The binder, an antibody Fv, covers a surface of a structural head protein made of beta strands, their neighbouring loops and a helical stretch, where aromatic side chains lie among charged ones. All structures and effects on binding described here are computed, and none is measured.

Target sequence: MQHVTVKTMNSGLKVIDLDGIRLKEKNIIQLRSIMNHDAAKQSSAFMHHDSQFNNVRIEFWREPSARIISLIKDAVA

Starting binder: VH: EVQLVQSGAEVKKPGSSVKVSCKASGYTSTINNIHWVRQAPGQSLEWIGYIDTGAGFTDYNQKFKNRATLTVDNPTNTAYMELSSLRSEDTAFYYCVNVFELKFYWGQGTLVTVSS VL: DIQLTQSPSTLSASVGDRVTITCRASESLGEDGRLGLTWFQQKPGKAPKLLMYAVSKLHSGVPSRFSGSGSGTEFTLTISSLQPDDFATYYCQQIDGPRFSFGQGTKVEVK

Structure prediction before any mutation:
Amino acid sequence: MQHVTVKTMNSGLKVIDLDGIRLKEKNIIQLRSIMNHDAAKQSSAFMHHDSQFNNVRIEFWREPSARIISLIKDAVA
Amino acid sequence: EVQLVQSGAEVKKPGSSVKVSCKASGYTSTINNIHWVRQAPGQSLEWIGYIDTGAGFTDYNQKFKNRATLTVDNPTNTAYMELSSLRSEDTAFYYCVNVFELKFYWGQGTLVTVSS
Amino acid sequence: DIQLTQSPSTLSASVGDRVTITCRASESLGEDGRLGLTWFQQKPGKAPKLLMYAVSKLHSGVPSRFSGSGSGTEFTLTISSLQPDDFATYYCQQIDGPRFSFGQGTKVEVK
Repeated sequence: MQHVTVKTMNSGLKVIDLDGIRLKEKNIIQLRSIMNHDAAKQSSAFMHHDSQFNNVRIEFWREPSARIISLIKDAVA
Repeated sequence: EVQLVQSGAEVKKPGSSVKVSCKASGYTSTINNIHWVRQAPGQSLEWIGYIDTGAGFTDYNQKFKNRATLTVDNPTNTAYMELSSLRSEDTAFYYCVNVFELKFYWGQGTLVTVSS
Repeated sequence: DIQLTQSPSTLSASVGDRVTITCRASESLGEDGRLGLTWFQQKPGKAPKLLMYAVSKLHSGVPSRFSGSGSGTEFTLTISSLQPDDFATYYCQQIDGPRFSFGQGTKVEVK
């Protein structure tokens, strides 16, 4: 079960970390598509995918909206 | 530690195009997002645009959206910025920039000179 | 889009001086937007070098004589005691969505 939790870094950056062990290629494709969504842009979201371990971090430079969090949860459900 | 290495200087005639490359390397290096920024000699920094390397979607400064094209080649971990219909005022240093964890990793810059 | 205006455009100073550079945003950044407020140092012929992020947080390896502050529309970079290595051009920047906005720069030069 992949948990989707918003964590606040010491810098103030809001992040969602997704464990690569629980991610399939379809999940990565869906997450990438979400980054083009207006909700991601409004939250200033940047996706980082570590292809070596398949981990994903989504950084938010503005407070993530409930909408973007819901889209991410659905993509990895 | 992300290292961004750009292609060499270019001299171009007005009306032509230039394509600048930016290759990422490093232990933690994955090109996930690349910004392109330019600076004319003695002038301010100017944002050209952004590309998400996975999906390939882009966002451009309106000033450049009709002339700039950002692309990526994931197998070589290389991003490209192409600027068409060059004018003398496009003479500038062009930089690629990666942003990760509130840190900015700049390429060394590529001088593009546009002259008759 | 957020526009950033720096002042002064040029500043003449001596080693040991306290130097203050101001960055004014066209609209309030709000609490959310402060995270993306960064400062860069640039020397001739070199790419910009990150000094600070999130208004006041020093990048690794940056001397403690650099500090940042501000809120709303007005932000400052301060060098408490100018050193020879600090003569350079300084830029503020805002990240908003995927977009970068840059101040026009402040050149700090020898008096």

Binder residues carry the prefix HC (heavy chain) or LC (light chain), and unprefixed residues belong to the target. Numbering is sequential along each chain and follows no antibody scheme. Each variant is built on and compared with the parent sequence, meaning the best design up to that point.

## Variant 1: CDR-H3 and CDR-L3

Provided HC L102V/LC D96N is present, the binder's hold on the target is predicted to tighten. The smaller HC V102 keeps leucine's hydrophobic contacts with target L13 and W61. LC N96 replaces a salt bridge to R62 with a hydrogen bond, while LC D32 takes up a salt bridge with that arginine. HC F100 also reaches E59, although HC E101 now lies near that like charge. R62 may be better served by one acidic partner and a neutral amide, but the edits' effects cannot be separated. Both enter the parent sequence.

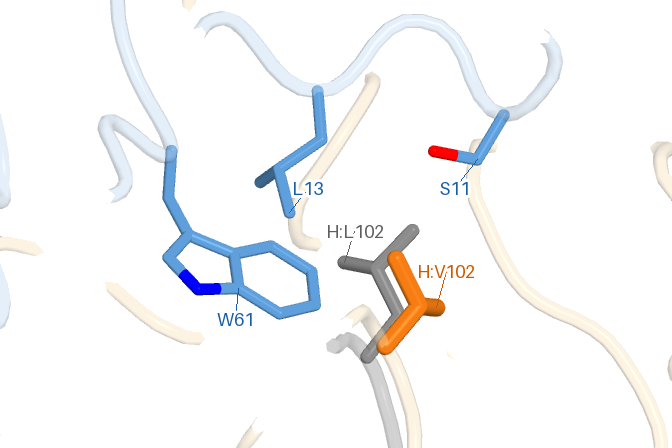
HC L102V beside target S11, L13 and W61, with the old side chain gray, the new one orange and target residues blue. Each close-up shows one of several predicted models, with close polar atoms joined by dashes; the discussion ignores those that don't recur across predictions.

## Variant 2: CDR-L1 and CDR-L3

LC L29K/LC G97D is predicted to impair binding to the target. LC K29 only grazes R62, as leucine does, and LC D97 retains glycine's backbone hydrogen bond to S44. HC F57 gains contact with K41, and LC P98 with F46. These contacts do not explain the decline, and the parent sequence is kept.

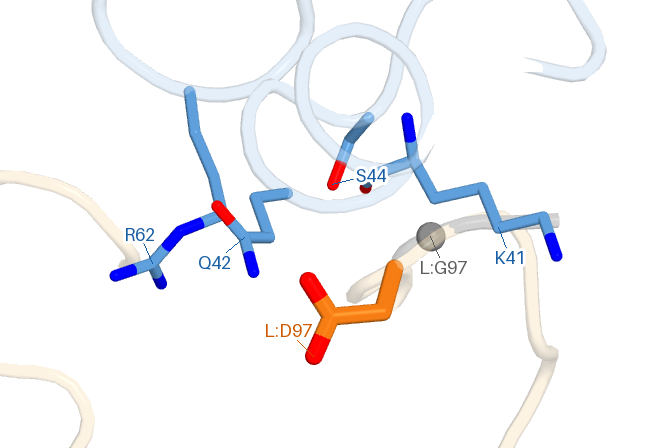
LC G97D with target K41, Q42, S44 and R62.

## Variant 3: CDR-H2 and CDR-L1

Following HC F57M/LC G36N, the modelled complex is much less stable. HC M57 still rests against target N36, and LC N36 meets W61 more fully than glycine does. However, HC Y50 loses F46 and HC F100 loses E59. The cost may therefore lie in disturbed aromatic packing elsewhere in the interface. Neither edit is retained.

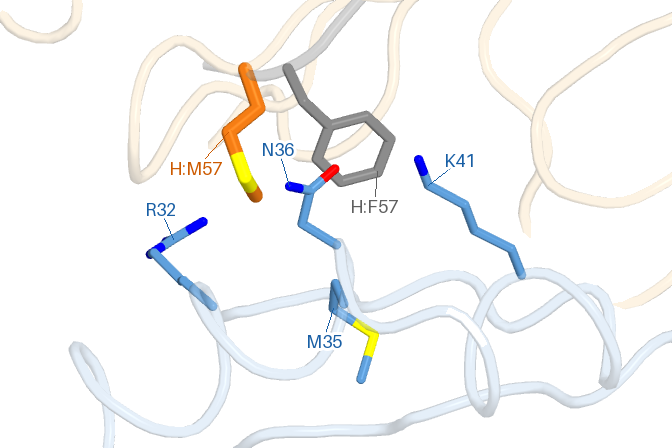
HC F57M with target R32, M35, N36 and K41.

## Variant 4: CDR-H1, CDR-H2 and CDR-L1

Given HC T30N/HC D52E/LC L35G, predicted binding drops sharply. HC D52 is only marginally in contact in the parent sequence, whereas the longer HC E52 forms a salt bridge with R32 and a hydrogen bond to the H49 backbone. HC N30 gives up threonine's light contact with H49 and S51, and LC G35 has no side chain to cover G12, L13 and W61. Backbone hydrogen bonds to E63 and N10 also disappear. The lost hydrophobic cover plausibly outweighs the new polar contacts, and the edits are discarded.

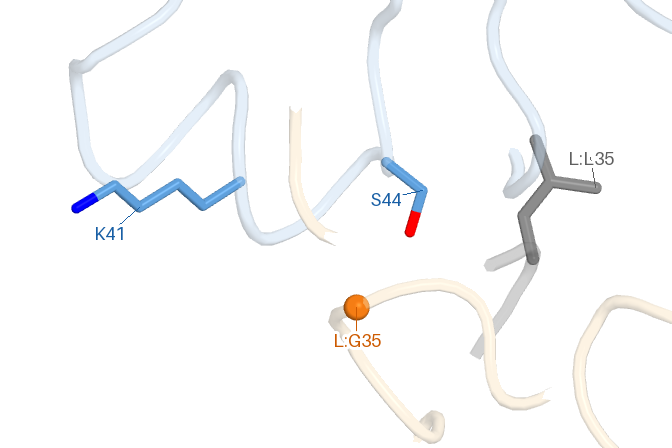
LC L35G with target K41 and S44, the old binder superposed on the new pose.

## Variant 5: CDR-H1, CDR-H3 and CDR-L3

The expected effect of HC H35D/HC V102L/LC N96D on affinity is strongly detrimental. No reliable binding pose emerges, so the new contacts are unknown. In the parent sequence, HC H35 lies at the edge of F46, HC V102 meets L13 and W61, and LC N96 bonds to R62. The variant amounts to the starting design, which does dock, plus HC H35D. This suggests that a carboxylate is poorly tolerated beside F46. The parent sequence stands.

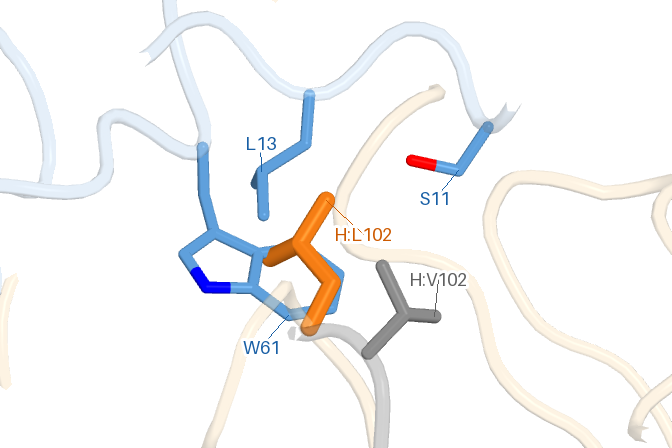
HC V102L with target S11, L13 and W61, the variant superposed on the earlier design's pose.

## Variant 6: CDR-H2, CDR-H3 and CDR-L3

In the HC D52P/HC E101D/LC P98Q variant, the predicted interaction is strengthened. Where proline only brushes F46, LC Q98 lies against K41 and F46 and hydrogen-bonds to the backbone of M35 and A45. Glutamine's reach and amide tip appear to suit this site between helix and strand. HC P52 remains peripheral, and the shorter HC D101 loses the salt bridge to R57 but keeps its backbone bond to E59.

Elsewhere, HC N33 gains contact with F46 and a hydrogen bond to the M47 backbone, and the LC L29 backbone bonds to R62. No edit is tested alone, and all three join the parent sequence.

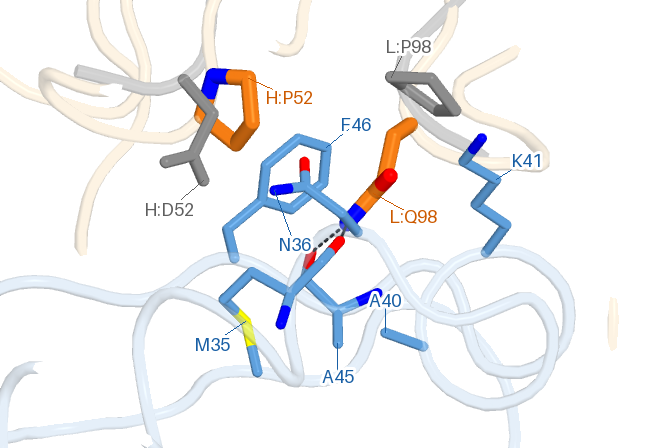
LC P98Q and HC D52P with target M35, N36, A40, K41, A45 and F46.

## Variant 7: CDR-H2 and CDR-L1

With HC Y50Q/LC L35F present, the binder's hold is expected to loosen considerably. LC F35 covers G12, L13 and W61 just as leucine does, but HC Q50 abandons tyrosine's contact with F46. HC N33 loses F46 and M47, and HC T30 loses its bond to the H49 backbone. The tyrosine ring may help seat CDR-H1 along this strand, though the bulkier LC F35 could also contribute. Both edits are dropped.

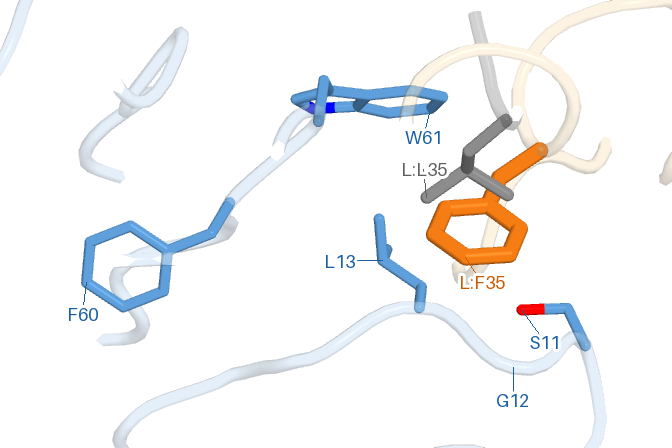
LC L35F with target S11, G12, L13, F60 and W61.

## Variant 8: CDR-H1, CDR-L1 and CDR-L3

HC T28N/LC D32R/LC N96F is predicted to impair binding severely, and the complex cannot be modelled with confidence. HC T28 has only a slight contact with D50 to lose. LC D32, however, supplies a salt bridge to R62 and a hydrogen bond to the E63 backbone, and LC N96 also bonds to R62. Replacing these partners with a positive charge and a nonpolar ring probably leaves the target arginine unsatisfied. The parent sequence is unchanged.

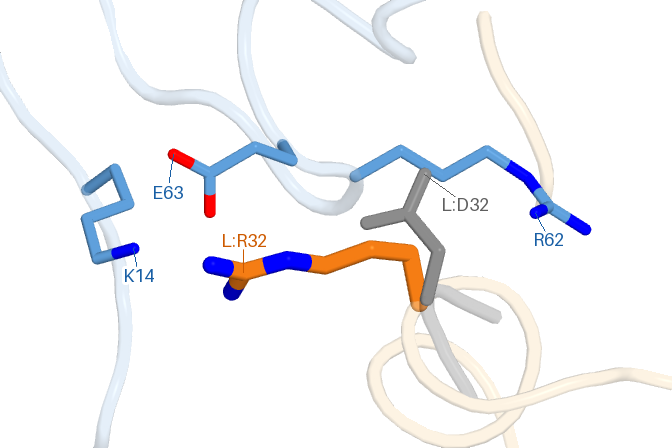
LC D32R with target K14, R62 and E63, the variant superposed on the earlier design's pose.

## Variant 9: CDR-L3

Following LC N96D/LC Q98P, the complex is predicted to be far less stable, and its geometry is uncertain. Proline cannot provide the side-chain hydrogen bonds that LC Q98 makes to M35 and A45, and aspartate replaces the neutral amide beside R62. Both residues occur in the starting design, so their effect seems to depend on the edits made since. Neither reversion is kept.

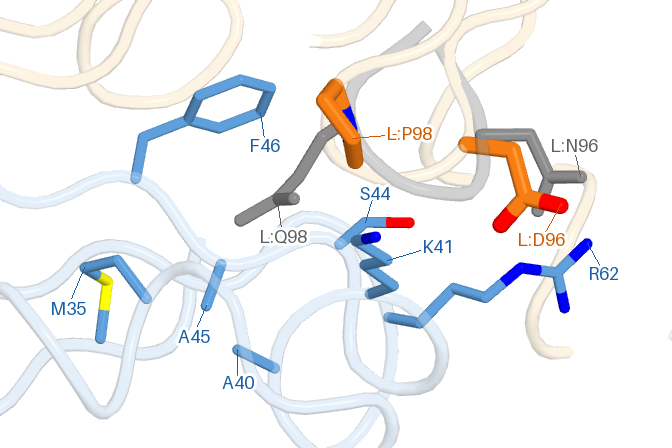
LC Q98P and LC N96D with target M35, K41, A45, F46 and R62, the variant superposed on the earlier design's pose.

## Variant 10: CDR-L3

Computed binding, given LC I95P/LC N96I, falls steeply. LC I95 spans F46 and W61, whereas proline reaches only W61, and the nonpolar LC I96 cannot hydrogen-bond to R62. The binder settles in a different position, gaining polar contacts with S11 and E63 while CDR-H1 loses its contacts with F46, M47 and H49. The isoleucine between the two aromatic rings may help fix the binder's orientation. The edits are rejected.

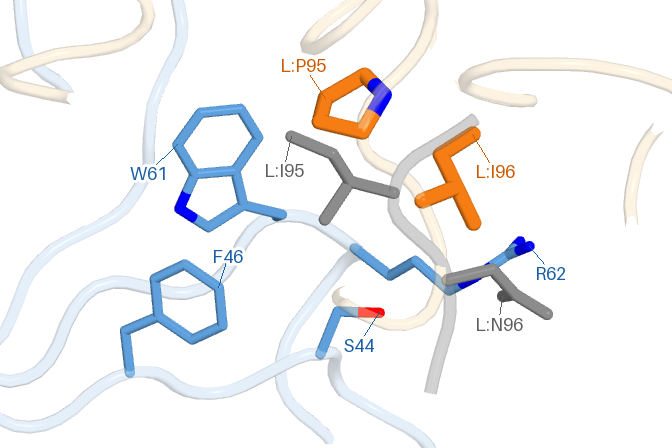
LC I95P and LC N96I with target S44, F46, W61 and R62.

## Variant 11: CDR-H1 and CDR-H3

The predicted effect of HC T30S/HC V102F on affinity is detrimental. HC S30 keeps threonine's hydrogen bond to the H49 backbone but not that to S51. HC F102 extends beyond L13 and W61 to M9, V15 and E59, and HC D101 gains a salt bridge with R57. In exchange, LC L35 loses W61, HC F100 loses E59 and LC L29 loses R62. The large ring may gain its contacts at its neighbours' expense. The parent sequence is retained.

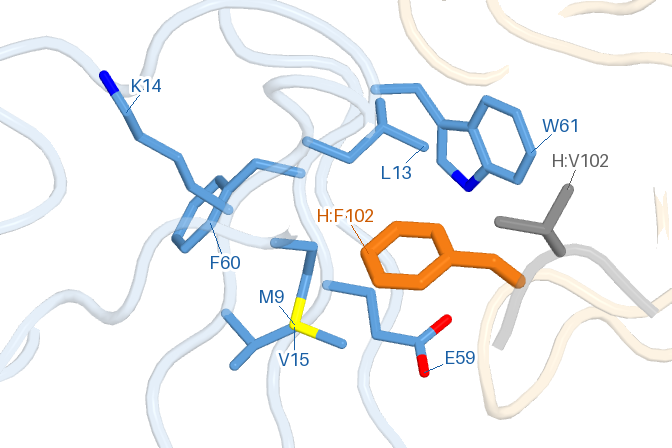
HC V102F with target M9, L13, V15, E59 and W61.

## Variant 12: CDR-L1 and CDR-L3

In the LC D32L/LC I95M variant, the modelled interaction is greatly weakened. LC L32 touches K14, W61 and R62 but cannot reproduce aspartate's salt bridge or hydrogen bond, and LC M95 keeps W61 while losing F46. The binder moves, with CDR-H3 gaining contacts at M9 and S11 and CDR-H1 releasing F46, M47 and H49. The resemblance to variant 10 supports an orienting role for LC I95, although both variants also remove a partner of R62. Neither edit is carried forward.

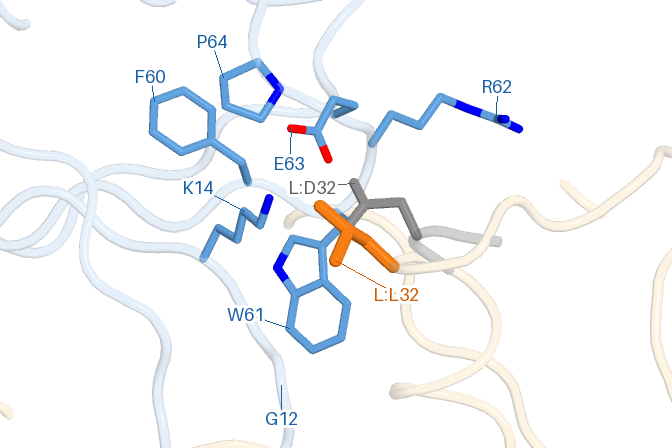
LC D32L with target K14, W61, R62 and E63, the old binder superposed on the new pose.

## Variant 13: CDR-L1 and CDR-L3

Provided LC D32N/LC N96D is present, the predicted hold on the target loosens markedly. LC N32 lies against W61 and R62 without the salt bridge or the bond to the E63 backbone, and LC D96 makes no persistent contact. Backbone bonds from LC L29 to R62 and from LC K57 to S11 also vanish. The exchange preserves net charge, so the position of the carboxylate appears to matter. The parent sequence stays.

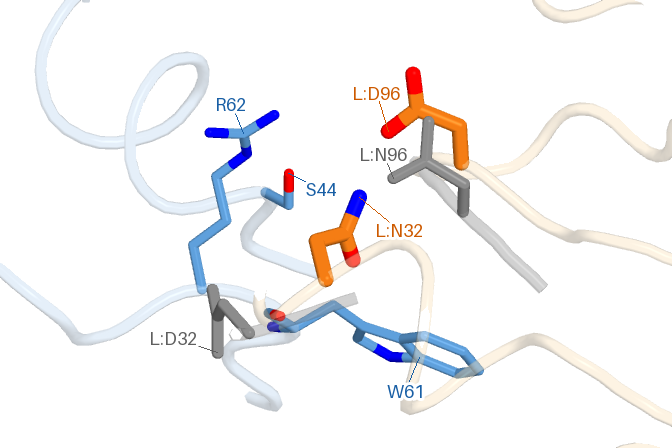
LC D32N and LC N96D with target S44, W61 and R62, the old binder superposed on the new pose.

## Variant 14: CDR-H1, CDR-L1 and CDR-L2

HC T28I/LC L35I/LC K57Y is expected to impair binding. HC I28 loses threonine's faint contact with D50, and LC I35 keeps L13 and W61 but not G12. LC Y57 lies along N10 and S11 and bonds to the N10 backbone, whereas lysine bonds to that of S11. Despite gains at R57 and W61, contacts between HC V102 and L13, HC F100 and E59, and LC L29 and R62 are lost. Poorer packing around G12 and L13 is a possible cause. The edits are set aside.

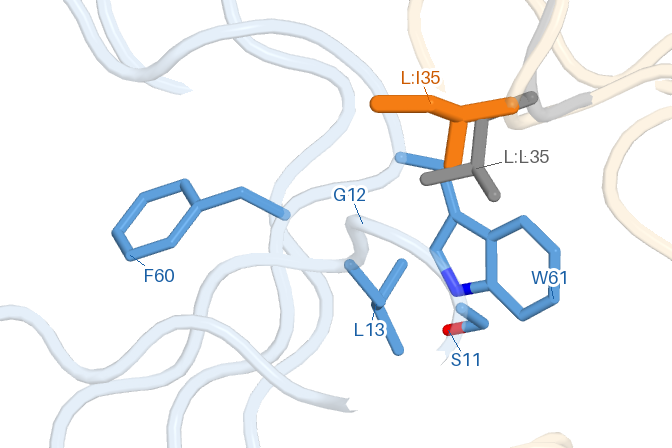
LC L35I with target S11, G12, L13, F60 and W61.

## Variant 15: CDR-H1 and CDR-H3

Following HC T30N/HC D101F, the computed complex is much less stable, with no dependable pose. In the parent sequence, HC T30 bonds to the backbone of H49 and S51, and the HC D101 backbone bonds to E59. Asparagine may fit the first site poorly, as in variant 4, or phenylalanine may not suit the charged surroundings of the second. Neither edit is adopted.

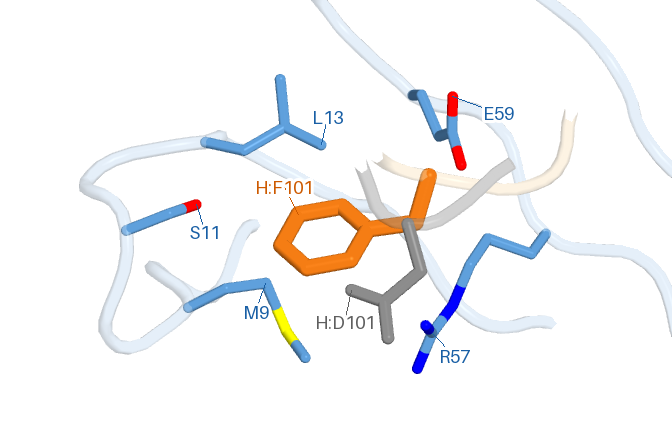
HC D101F with target M9, S11, L13, R57 and E59, the variant superposed on the earlier design's pose.

## Final design and interface preferences

The best design overall is variant 6, which carries HC D52P/HC E101D/HC L102V/LC D96N/LC P98Q relative to the start. Its interface is modelled with confidence, and its predicted binding is far better than that of the starting design.

Final binder: VH: EVQLVQSGAEVKKPGSSVKVSCKASGYTSTINNIHWVRQAPGQSLEWIGYIPTGAGFTDYNQKFKNRATLTVDNPTNTAYMELSSLRSEDTAFYYCVNVFDVKFYWGQGTLVTVSS VL: DIQLTQSPSTLSASVGDRVTITCRASESLGEDGRLGLTWFQQKPGKAPKLLMYAVSKLHSGVPSRFSGSGSGTEFTLTISSLQPDDFATYYCQQINGQRFSFGQGTKVEVK

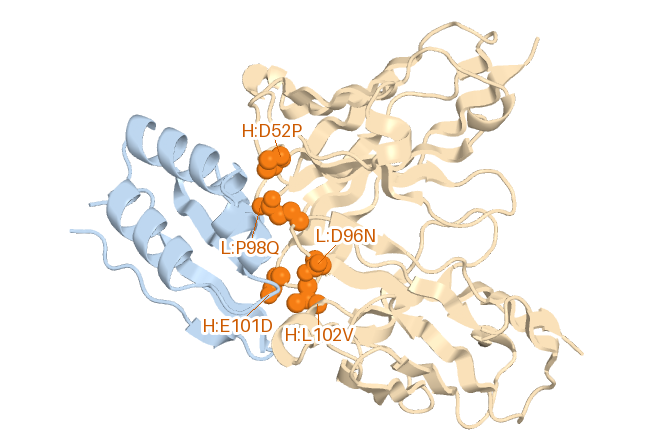
The whole final complex, with the target pale blue, the binder pale orange and side chains that differ from the start as orange spheres.

Because every variant combines edits, preferences at single positions remain inferences. The predictions favor close packing around target W61 and F46. Medium-sized aliphatic side chains, HC V102 and LC L35, cover L13 and W61, while LC I95 links W61 to F46. F46 is further enclosed by HC N33, HC H35 and the aromatic HC Y50. The rings of HC F57 and HC F100 lie against N36 and against H48, R57 and E59, respectively.

Around this core, the predictions favor precisely placed polar groups. R62 is best matched by a carboxylate at LC 32 and a neutral amide at LC 96. The target backbone is engaged by the long amide of LC Q98 at M35 and A45, by the hydroxyl-bearing HC T30 at H49 and S51, and by the HC D101 backbone at E59.

The changes to avoid, on these predictions, are removing or relocating the charge at LC 32, placing an acid at HC 35, replacing LC I95 or HC Y50, and putting glycine or phenylalanine at LC 35 or phenylalanine at HC 102. Extra contacts, including salt bridges to R32 or R57, are not favored when they come at the expense of the existing packing and backbone hydrogen bonds.